# Side-chain replacements in a minibinder for a DUF4262 protein

The starting design was a helical minibinder of 93 residues, modelled against a DUF4262 domain-containing protein from Actinomycetes, or possibly one domain of it. All structures and binding outcomes here came from computation, and none was measured.

Target: MAAEAAGAFRRTAIERSDQRVAWERTDQAFFAAGACHILAWTCRELYPERSIEVVAVRPAAELQVFHAYALWNGWAFDHSGWNPEPQLLAVNADFEGHPLERVRITVDLAQFCAEHHHRRPDQYWRDPLPRAREYVGRYHPPWTQHPTGENDLRARVLP

Starting binder: MDRAFEFVFEFLGGRAAGDEEARRFIELMEELAREAGVEFTEEDRRELLAAFREAAENVARDPYPDEGTYEELLYAVRRFNRRLYDALRRRGR

Predicted starting complex, target first:
């Protein structure tokens, strides 16, 4: 389960011109290019108790982000599943041939889509949310595979 | 270098673009190349113009254009900007 660069899944000419064809790509390709933000927000929503953040990346000194992922305790989730964030950043930097900048996303999904020219969930060929939920469910979360005693201590304290 | 991306988003983010906009785009890219001391070749012109025209056609046909609708143009601009950046860096070394 290795991180793969988002740019390796760039849409072809027909996929750019026909939204049904774009929708009919494999799940990995769909969430790598065109719906990465949908997947990231869905991951956060499915695990609301985990304080998951959404992070995007862009080439250094550019304004347009080209990929977004969910982040929990140094583990990044995208079309390649859960990987250490440095690994995700390294494969994307290598593919792009340019240093990257991380952008912590603090706005809601609608504002992100407006600011970065991404589609809202109601603007896809079909509703992408069920597809994203199923895709998130294919991967075991890192907190089930990398337990720490400190997480248990924090869970014992109730407000 | 942000000027090229701003032009793309201003004219293709929900607007039809024609031959005039394509010419203005190419003129901007030529200006940026001149400022960086980079030769703007006929191959550069052909590639950037083709990418712009594809993007304009896709935007005109898509009720909800996104960055992927004109993704090939974005990559072409990004590649071009990096050539300009590299050239400026070498001279300012």
């Amino acid at each position: 389960m290795a991180a793969e660069a988002a740019g390796a899944f760039r849409r072809t000419a027909i996929e750019r011109s026909d939204q049904r064809v774009a929708w009919e790509r494999t799940d990995q390709a769909f969430f790598a290019a065109g719906a990465c933000h949908i997947l990231a927000w869905t991951c956060r929503e499915l695990y609301p108790e985990r304080s998951i953040e959404v992070v995007a990346v862009r080439p250094a000194a550019e304004l347009q982000v080209f990929h977004a992922y969910a982040l929990w305790n140094g583990w990044a989730f995208d079309h390649s599943g859960w990987n250490p964030e440095p690994q995700l950043l390294a494969v994307n930097a290598d593919f792009e041939g340019h240093p990257l900048e991380r952008v912590r996303i603090t706005v809601d999904l609608a504002q992100f889509c407006a600011e970065h020219h991404h589609r809202r969930p109601d603007q896809y060929w079909r509703d992408p949310l069920p597809r994203a939920r199923e895709y998130v469910g294919r991967y075991h979360p890192p907190w089930t595979q990398h337990p720490t005693g400190e997480n248990d201590l924090r869970a014992r304290v109730l407000p | 270098m942000d000027r090229a991306f701003e032009f793309v988003f201003e004219f293709l983010g929900g607007r039809a673009a024609g031959d005039e906009e394509a010419r203005r785009f190419i003129e901007l890219m030529e200006e940026l190349a001149r400022e960086a001391g980079v030769e703007f070749t006929e191959e550069d012109r052909r590639e950037l113009l083709a990418a712009f025209r594809e993007a304009a056609e896709n935007v005109a046909r898509d009720p909800y254009p996104d960055e992927g609708t004109y993704e090939e143009l974005l990559y072409a601009v990004r590649r071009f900007n990096r050539r300009l950046y590299d050239a400026l860096r070498r001279r300012g070394r």

The binder lay with helix 4 across the target. Acidic residues there, in helix 3 and in the connecting loop faced target R10, R11, R16 and R119. Farther along helix 4, R78 and R82 paired with target E62, while helix 1 rested against target E62, L63, Q64 and H117.

Each design was built from, and compared with, the best one so far, called the template. Residues belong to the binder unless marked as the target's.

## G68D

For predicted binding, G68D was inconsequential, and the template stayed. The glycine in helix 4 had only grazed target R11 and R16. Aspartate formed a salt bridge with target R11 and a hydrogen bond to the backbone of target G34. However, D66 and E67 lost their bridges to that arginine, so the acids may simply have traded places.

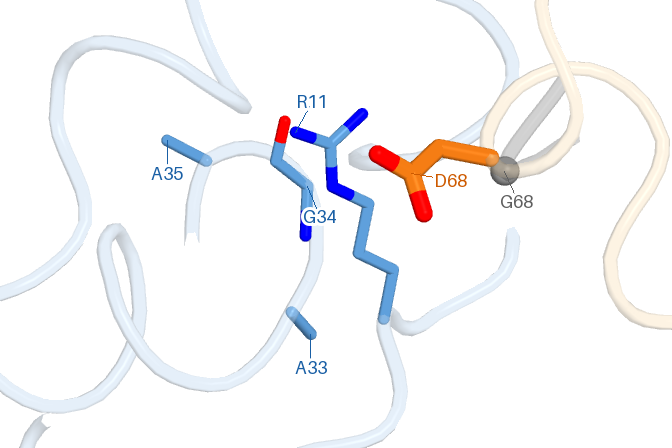
G68D beside target R11 and G34, with the old side chain gray, the new one orange and target residues blue. These views use one predicted model apiece and draw its polar contacts as dashes; only those that persist from model to model count as bonds in the text.

## N58D

The N58D form was predicted to grip the target about as tightly as the template and was not kept. This helix 3 position exchanged packing on target S17 for a salt bridge with target R16. Losses elsewhere, including the bridge from E67 to target R11, may have offset the gain.

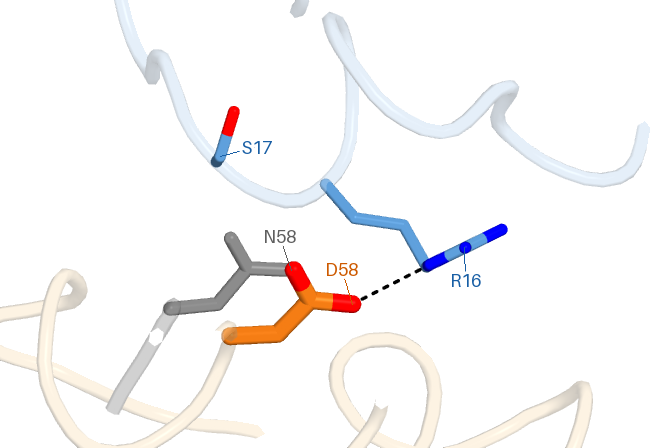
N58D with target R16 and S17.

## E67D, E72R, R78K and R82M

With these helix 4 replacements, predicted binding fell far below the template's. No reliable bound arrangement emerged. E72R put a positive charge where an acid had paired with target R10 and R16, and R82M removed a charge that had paired with target E62. Either could have hurt, as could the shorter side chains at 67 and 78.

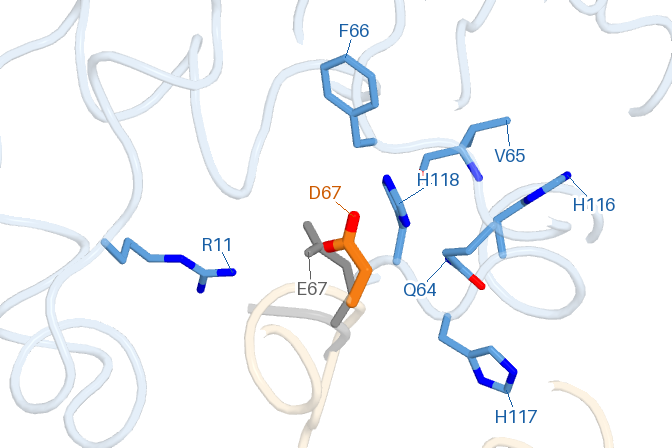
E67D with target R11, H117 and H118.

## D66T and G68D

Together, D66T and G68D were a predicted improvement and became the template. Threonine in the loop gave up the salt bridges to target R11 and R119 but still packed on target H118 and R119. D68 now bridged both arginines, and T69 gained a hydrogen bond to target R119. Since G68D alone had made little difference, removing the neighbouring acid may have let D68 work better, although D66T was never tried alone.

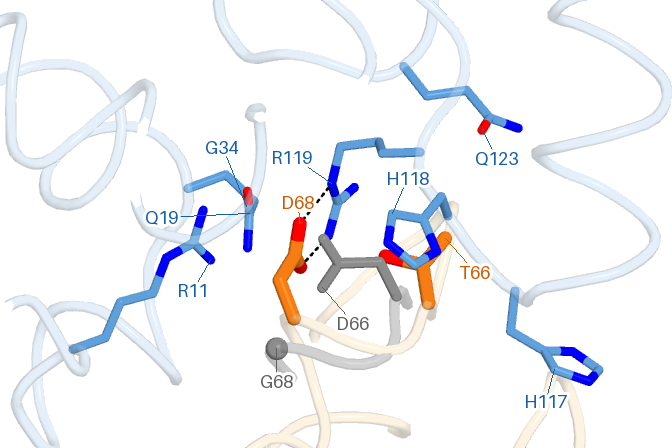
D66T and G68D with target R11, H118 and R119.

## L74F

With L74F, the target was expected to find the binder a looser partner, so the template stayed. Neither side chain at this helix 4 position made steady contact with the target. F5 lost its packing on target E62 while D68 and E71 gained contacts, which left the decline without a clear explanation.

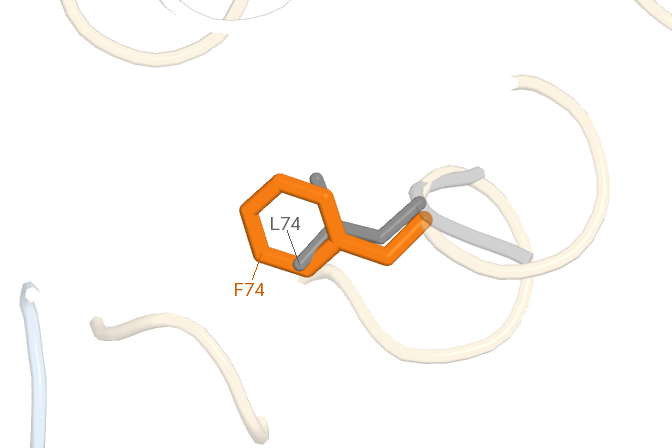
L74F, with no target residue close enough to draw.

## N58Q, E67S, E72Y and Y75W

For modelled binding, this combination was very harmful and was discarded. Q58 added packing on target R16, W75 reached target F66 and E96, and S67 kept the backbone hydrogen bond to target H117. But tyrosine at 72 could not preserve the salt bridges to target R10 and R16, and R82 lost its bridge to target E62. The added packing may have been a poor exchange for paired charges.

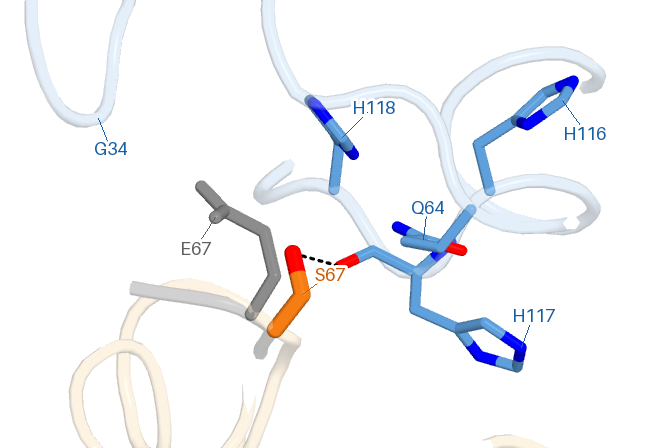
E67S with target H116, H117 and H118.

## D68T and Y75P

The form carrying D68T and Y75P was predicted to grip far less tightly and was dropped. It could not be placed on the target with confidence. Threonine removed the charge that had bridged target R11 and R119. Proline removed the ring lying on target R10 and, lacking a backbone NH, may also have distorted helix 4.

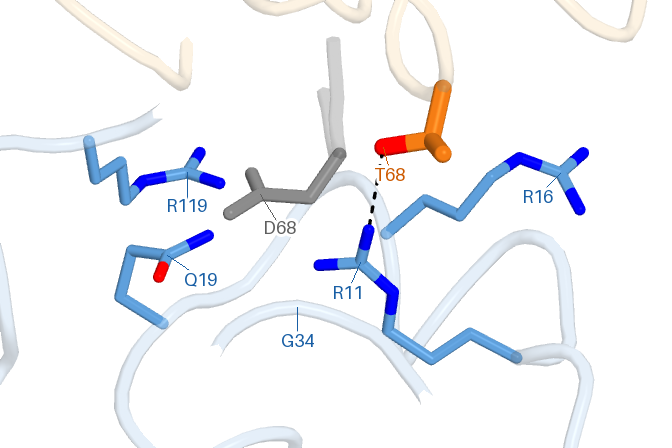
D68T with target R11, R16 and R119.

## E6M and N58K

With E6M and N58K, computed binding was far down, and the template stayed. The binding position again became uncertain. E6 in helix 1 had only brushed target L63, while N58 had packed on target S17. Lysine near target R16 could have been repelled, but the replacements were not tested separately.

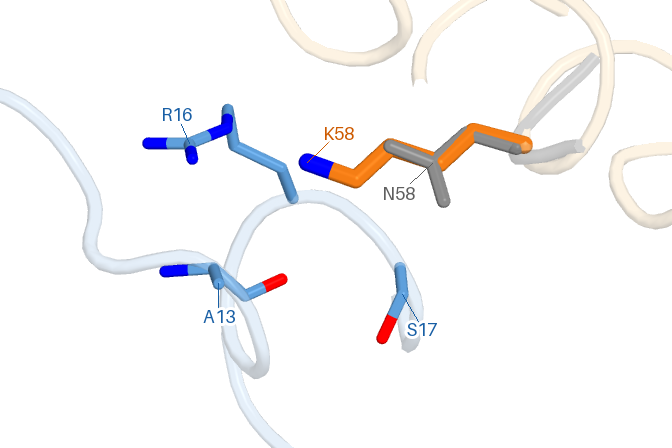
N58K with target A13, R16 and S17, the variant laid onto the earlier design's pose.

## F9R and R61G

This pair was a predicted setback and was not kept. F9 had packed on target Q64 and H117, whereas arginine hydrogen-bonded to the former and packed only on the latter. R61 had hardly touched target S17, but glycine may have loosened the end of helix 3. Either that or the lost ring could have been responsible.

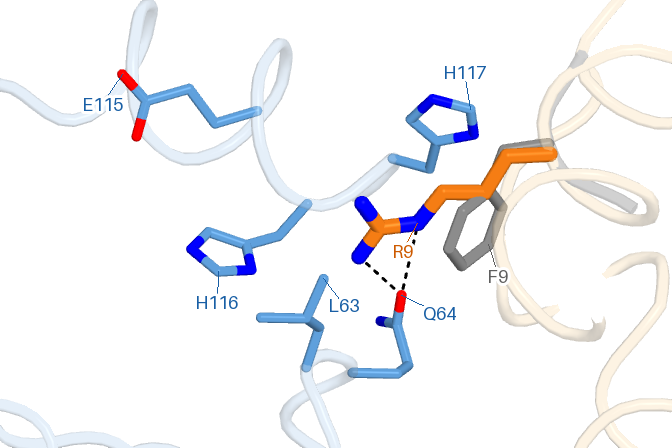
F9R with target Q64 and H117.

## N58T, E72D, N81G and R82S

With these replacements, the target was expected to find the binder a much looser partner, and the template stayed. No dependable bound model resulted. Serine was too short and uncharged to replace the salt bridges from R82 to target E62 and E96. E72D shortened the acid facing target R10 and R16, and N81G may have weakened helix 4. The individual costs were unknown.

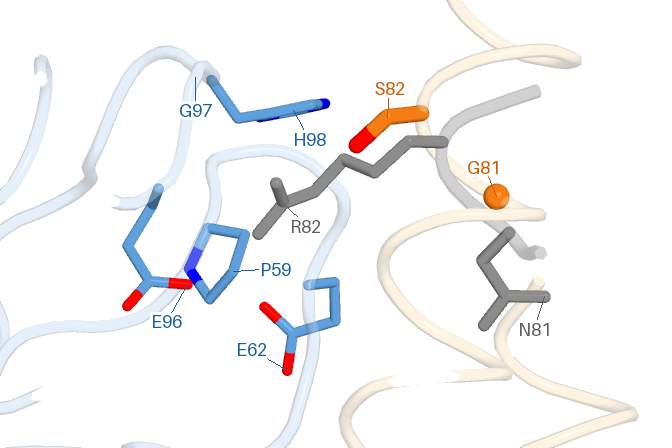
R82S and N81G with target E62, E96 and H98.

## F5Y

For predicted binding, F5Y was beneficial, and it became the template. Phenylalanine in helix 1 had packed on target E62. Tyrosine kept that contact, added a hydrogen bond to it and extended the packing to target L63 and Q64. N81 also gained a hydrogen bond to target E62, while R82 lost its bridge there. The hydroxyl probably suited this site because it gave the carboxylate a partner without sacrificing the ring.

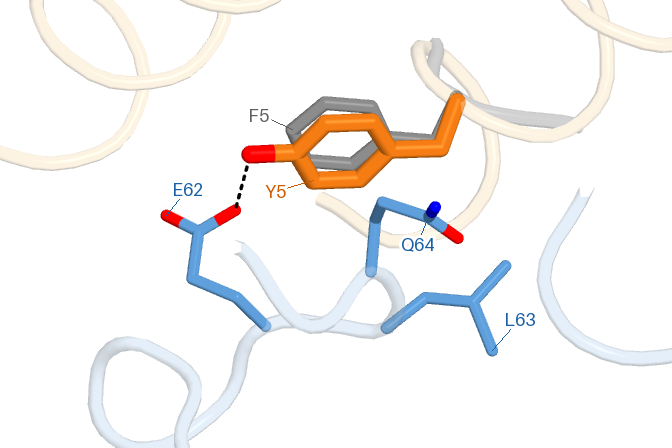
F5Y with target E62, L63 and Q64.

## D68Q and Y70A

The form with D68Q and Y70A was predicted to grip less tightly and was set aside. Glutamine still packed on target R11 and hydrogen-bonded to target R119, but the salt bridges to both disappeared, as did a hydrogen bond to target Q19. Lost charge was a plausible cause, though Y70A also removed a large helix 4 ring that had grazed target H117.

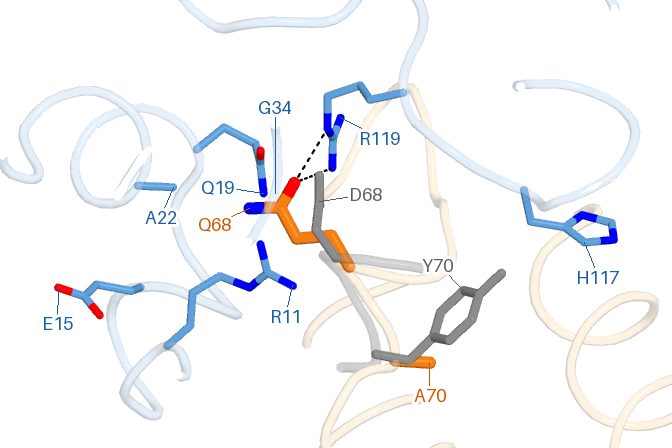
D68Q and Y70A with target R11, H117 and R119.

## R61T and E71W

With R61T and E71W, modelled binding dropped sharply, and the template stayed. Position 61 lost only a marginal contact with target S17. Tryptophan at 71 packed on target R16 but gave up the salt bridge to target R11, suggesting that bulk could not stand in for an acid among these arginines.

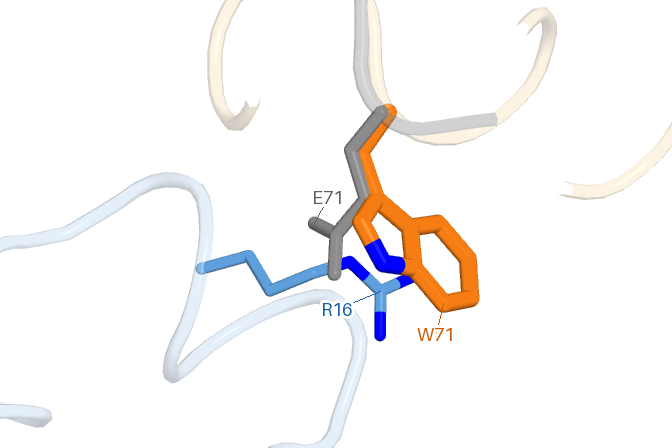
E71W with target R16, the old binder laid onto the new pose.

## A16Q, N58A, V59A and E71D

This set was a predicted improvement and became the template. Positions 16 and 59 had no steady target contact before or after, while A58 packed on target R16 as well as S17. D71 exchanged a salt bridge with target R11 for one with target R16, hydrogen-bonded to the backbone of target R11 and packed on both, along with target R10. Y75 also reached target F95 and E96. The shorter acid may have allowed a closer fit, but no single replacement could be credited.

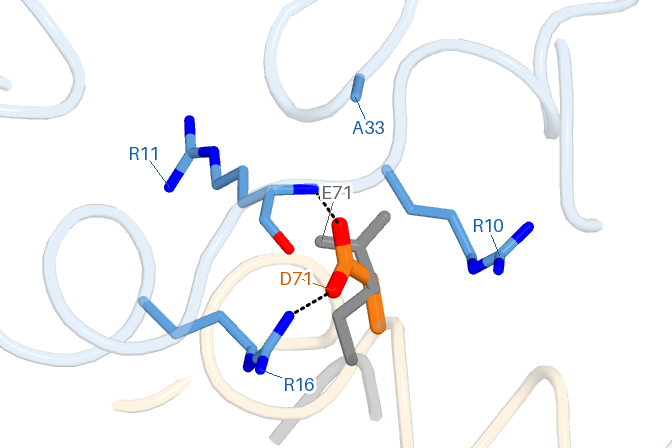
E71D with target R10, R11 and R16.

## F9L, Y64F, D71E and R82K

With these replacements, the target was expected to find the binder a far looser partner, so they were dropped. F64 and K82 preserved their predecessors' contacts. L9 lost the packing on target Q64, and glutamate at 71 lost the salt bridge to target R16 and packed only on target R10. This was consistent with a preference for aspartate, without isolating it.

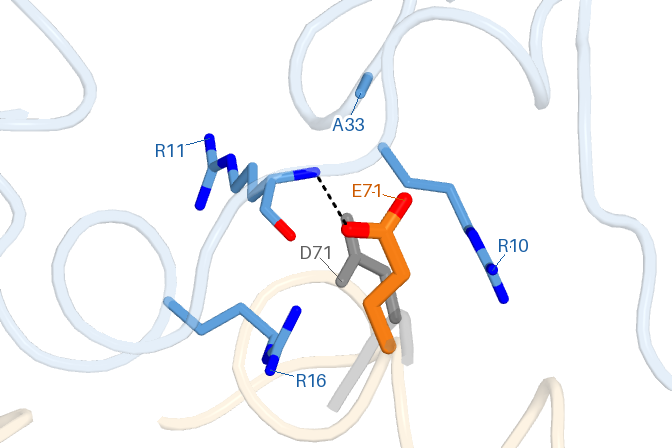
D71E with target R10, R11 and R16.

## T66Q

For predicted binding, T66Q made little difference, and the template stayed. Glutamine kept the packing on target H118 and R119, reached target H117 and hydrogen-bonded to target Q123. The contacts did not explain why these additions brought no clear gain.

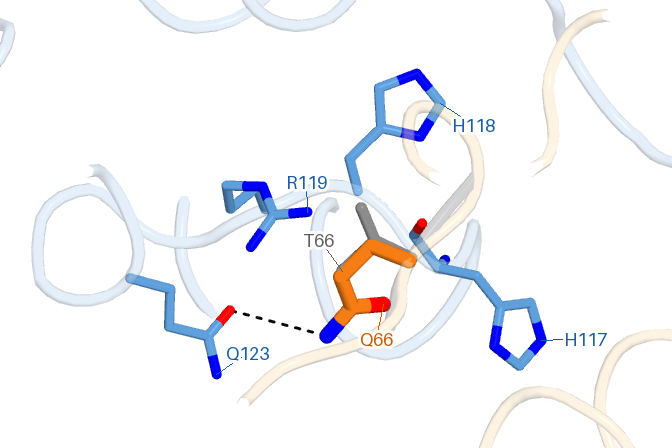
T66Q with target H117, H118, R119 and Q123.

## The final design and what the target favored

The best design carried F5Y, A16Q, N58A, V59A, D66T, G68D and E71D. It was predicted to bind far better than the start, with a confidently modelled interface.

Final binder: MDRAYEFVFEFLGGRQAGDEEARRFIELMEELAREAGVEFTEEDRRELLAAFREAAEAAARDPYPTEDTYDELLYAVRRFNRRLYDALRRRGR

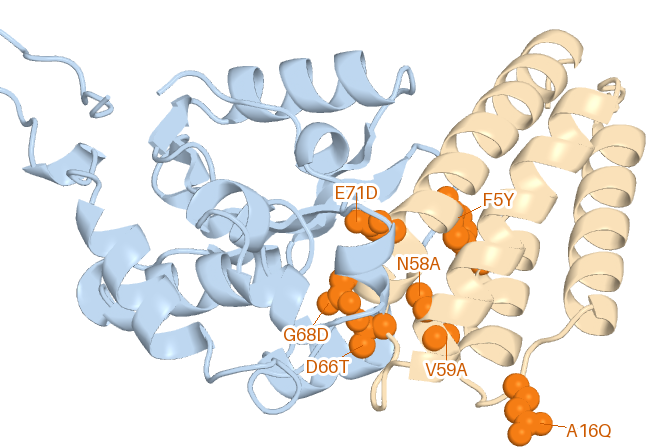
The final complex, with the target pale blue, the binder pale orange and side chains that differ from the start as orange spheres.

The predictions favored well-placed acids against target R10, R11, R16 and R119. D68, D71 and E72 formed the centre of this patch, supported by E54 and D62. More acid did not automatically help: aspartate at 58 brought no gain, and neutral threonine or glutamine served at 66. Backbone hydrogen bonds from Y64 to target R119 and from E67 to target H117 held the adjoining stretch.

Around that patch, the models favored aromatic rings: Y5 with its hydroxyl on target E62, F9 on target Q64 and H117, Y75 on target R10, F95 and E96, and Y85 near target H98 and P99. R78 paired with target E96, N81 hydrogen-bonded to target E62, and R82 lay along target G97 and H98. Of the retained replacements, only F5Y improved predicted binding when tested alone.

The predictions argued against removing the negative charge at 68, 71 or 72, adding positive charge near target R16, and putting proline or glycine into the helices, although all these warnings came from combined replacements. Phenylalanine at 74 was unfavorable by itself, despite making no steady contact with the target.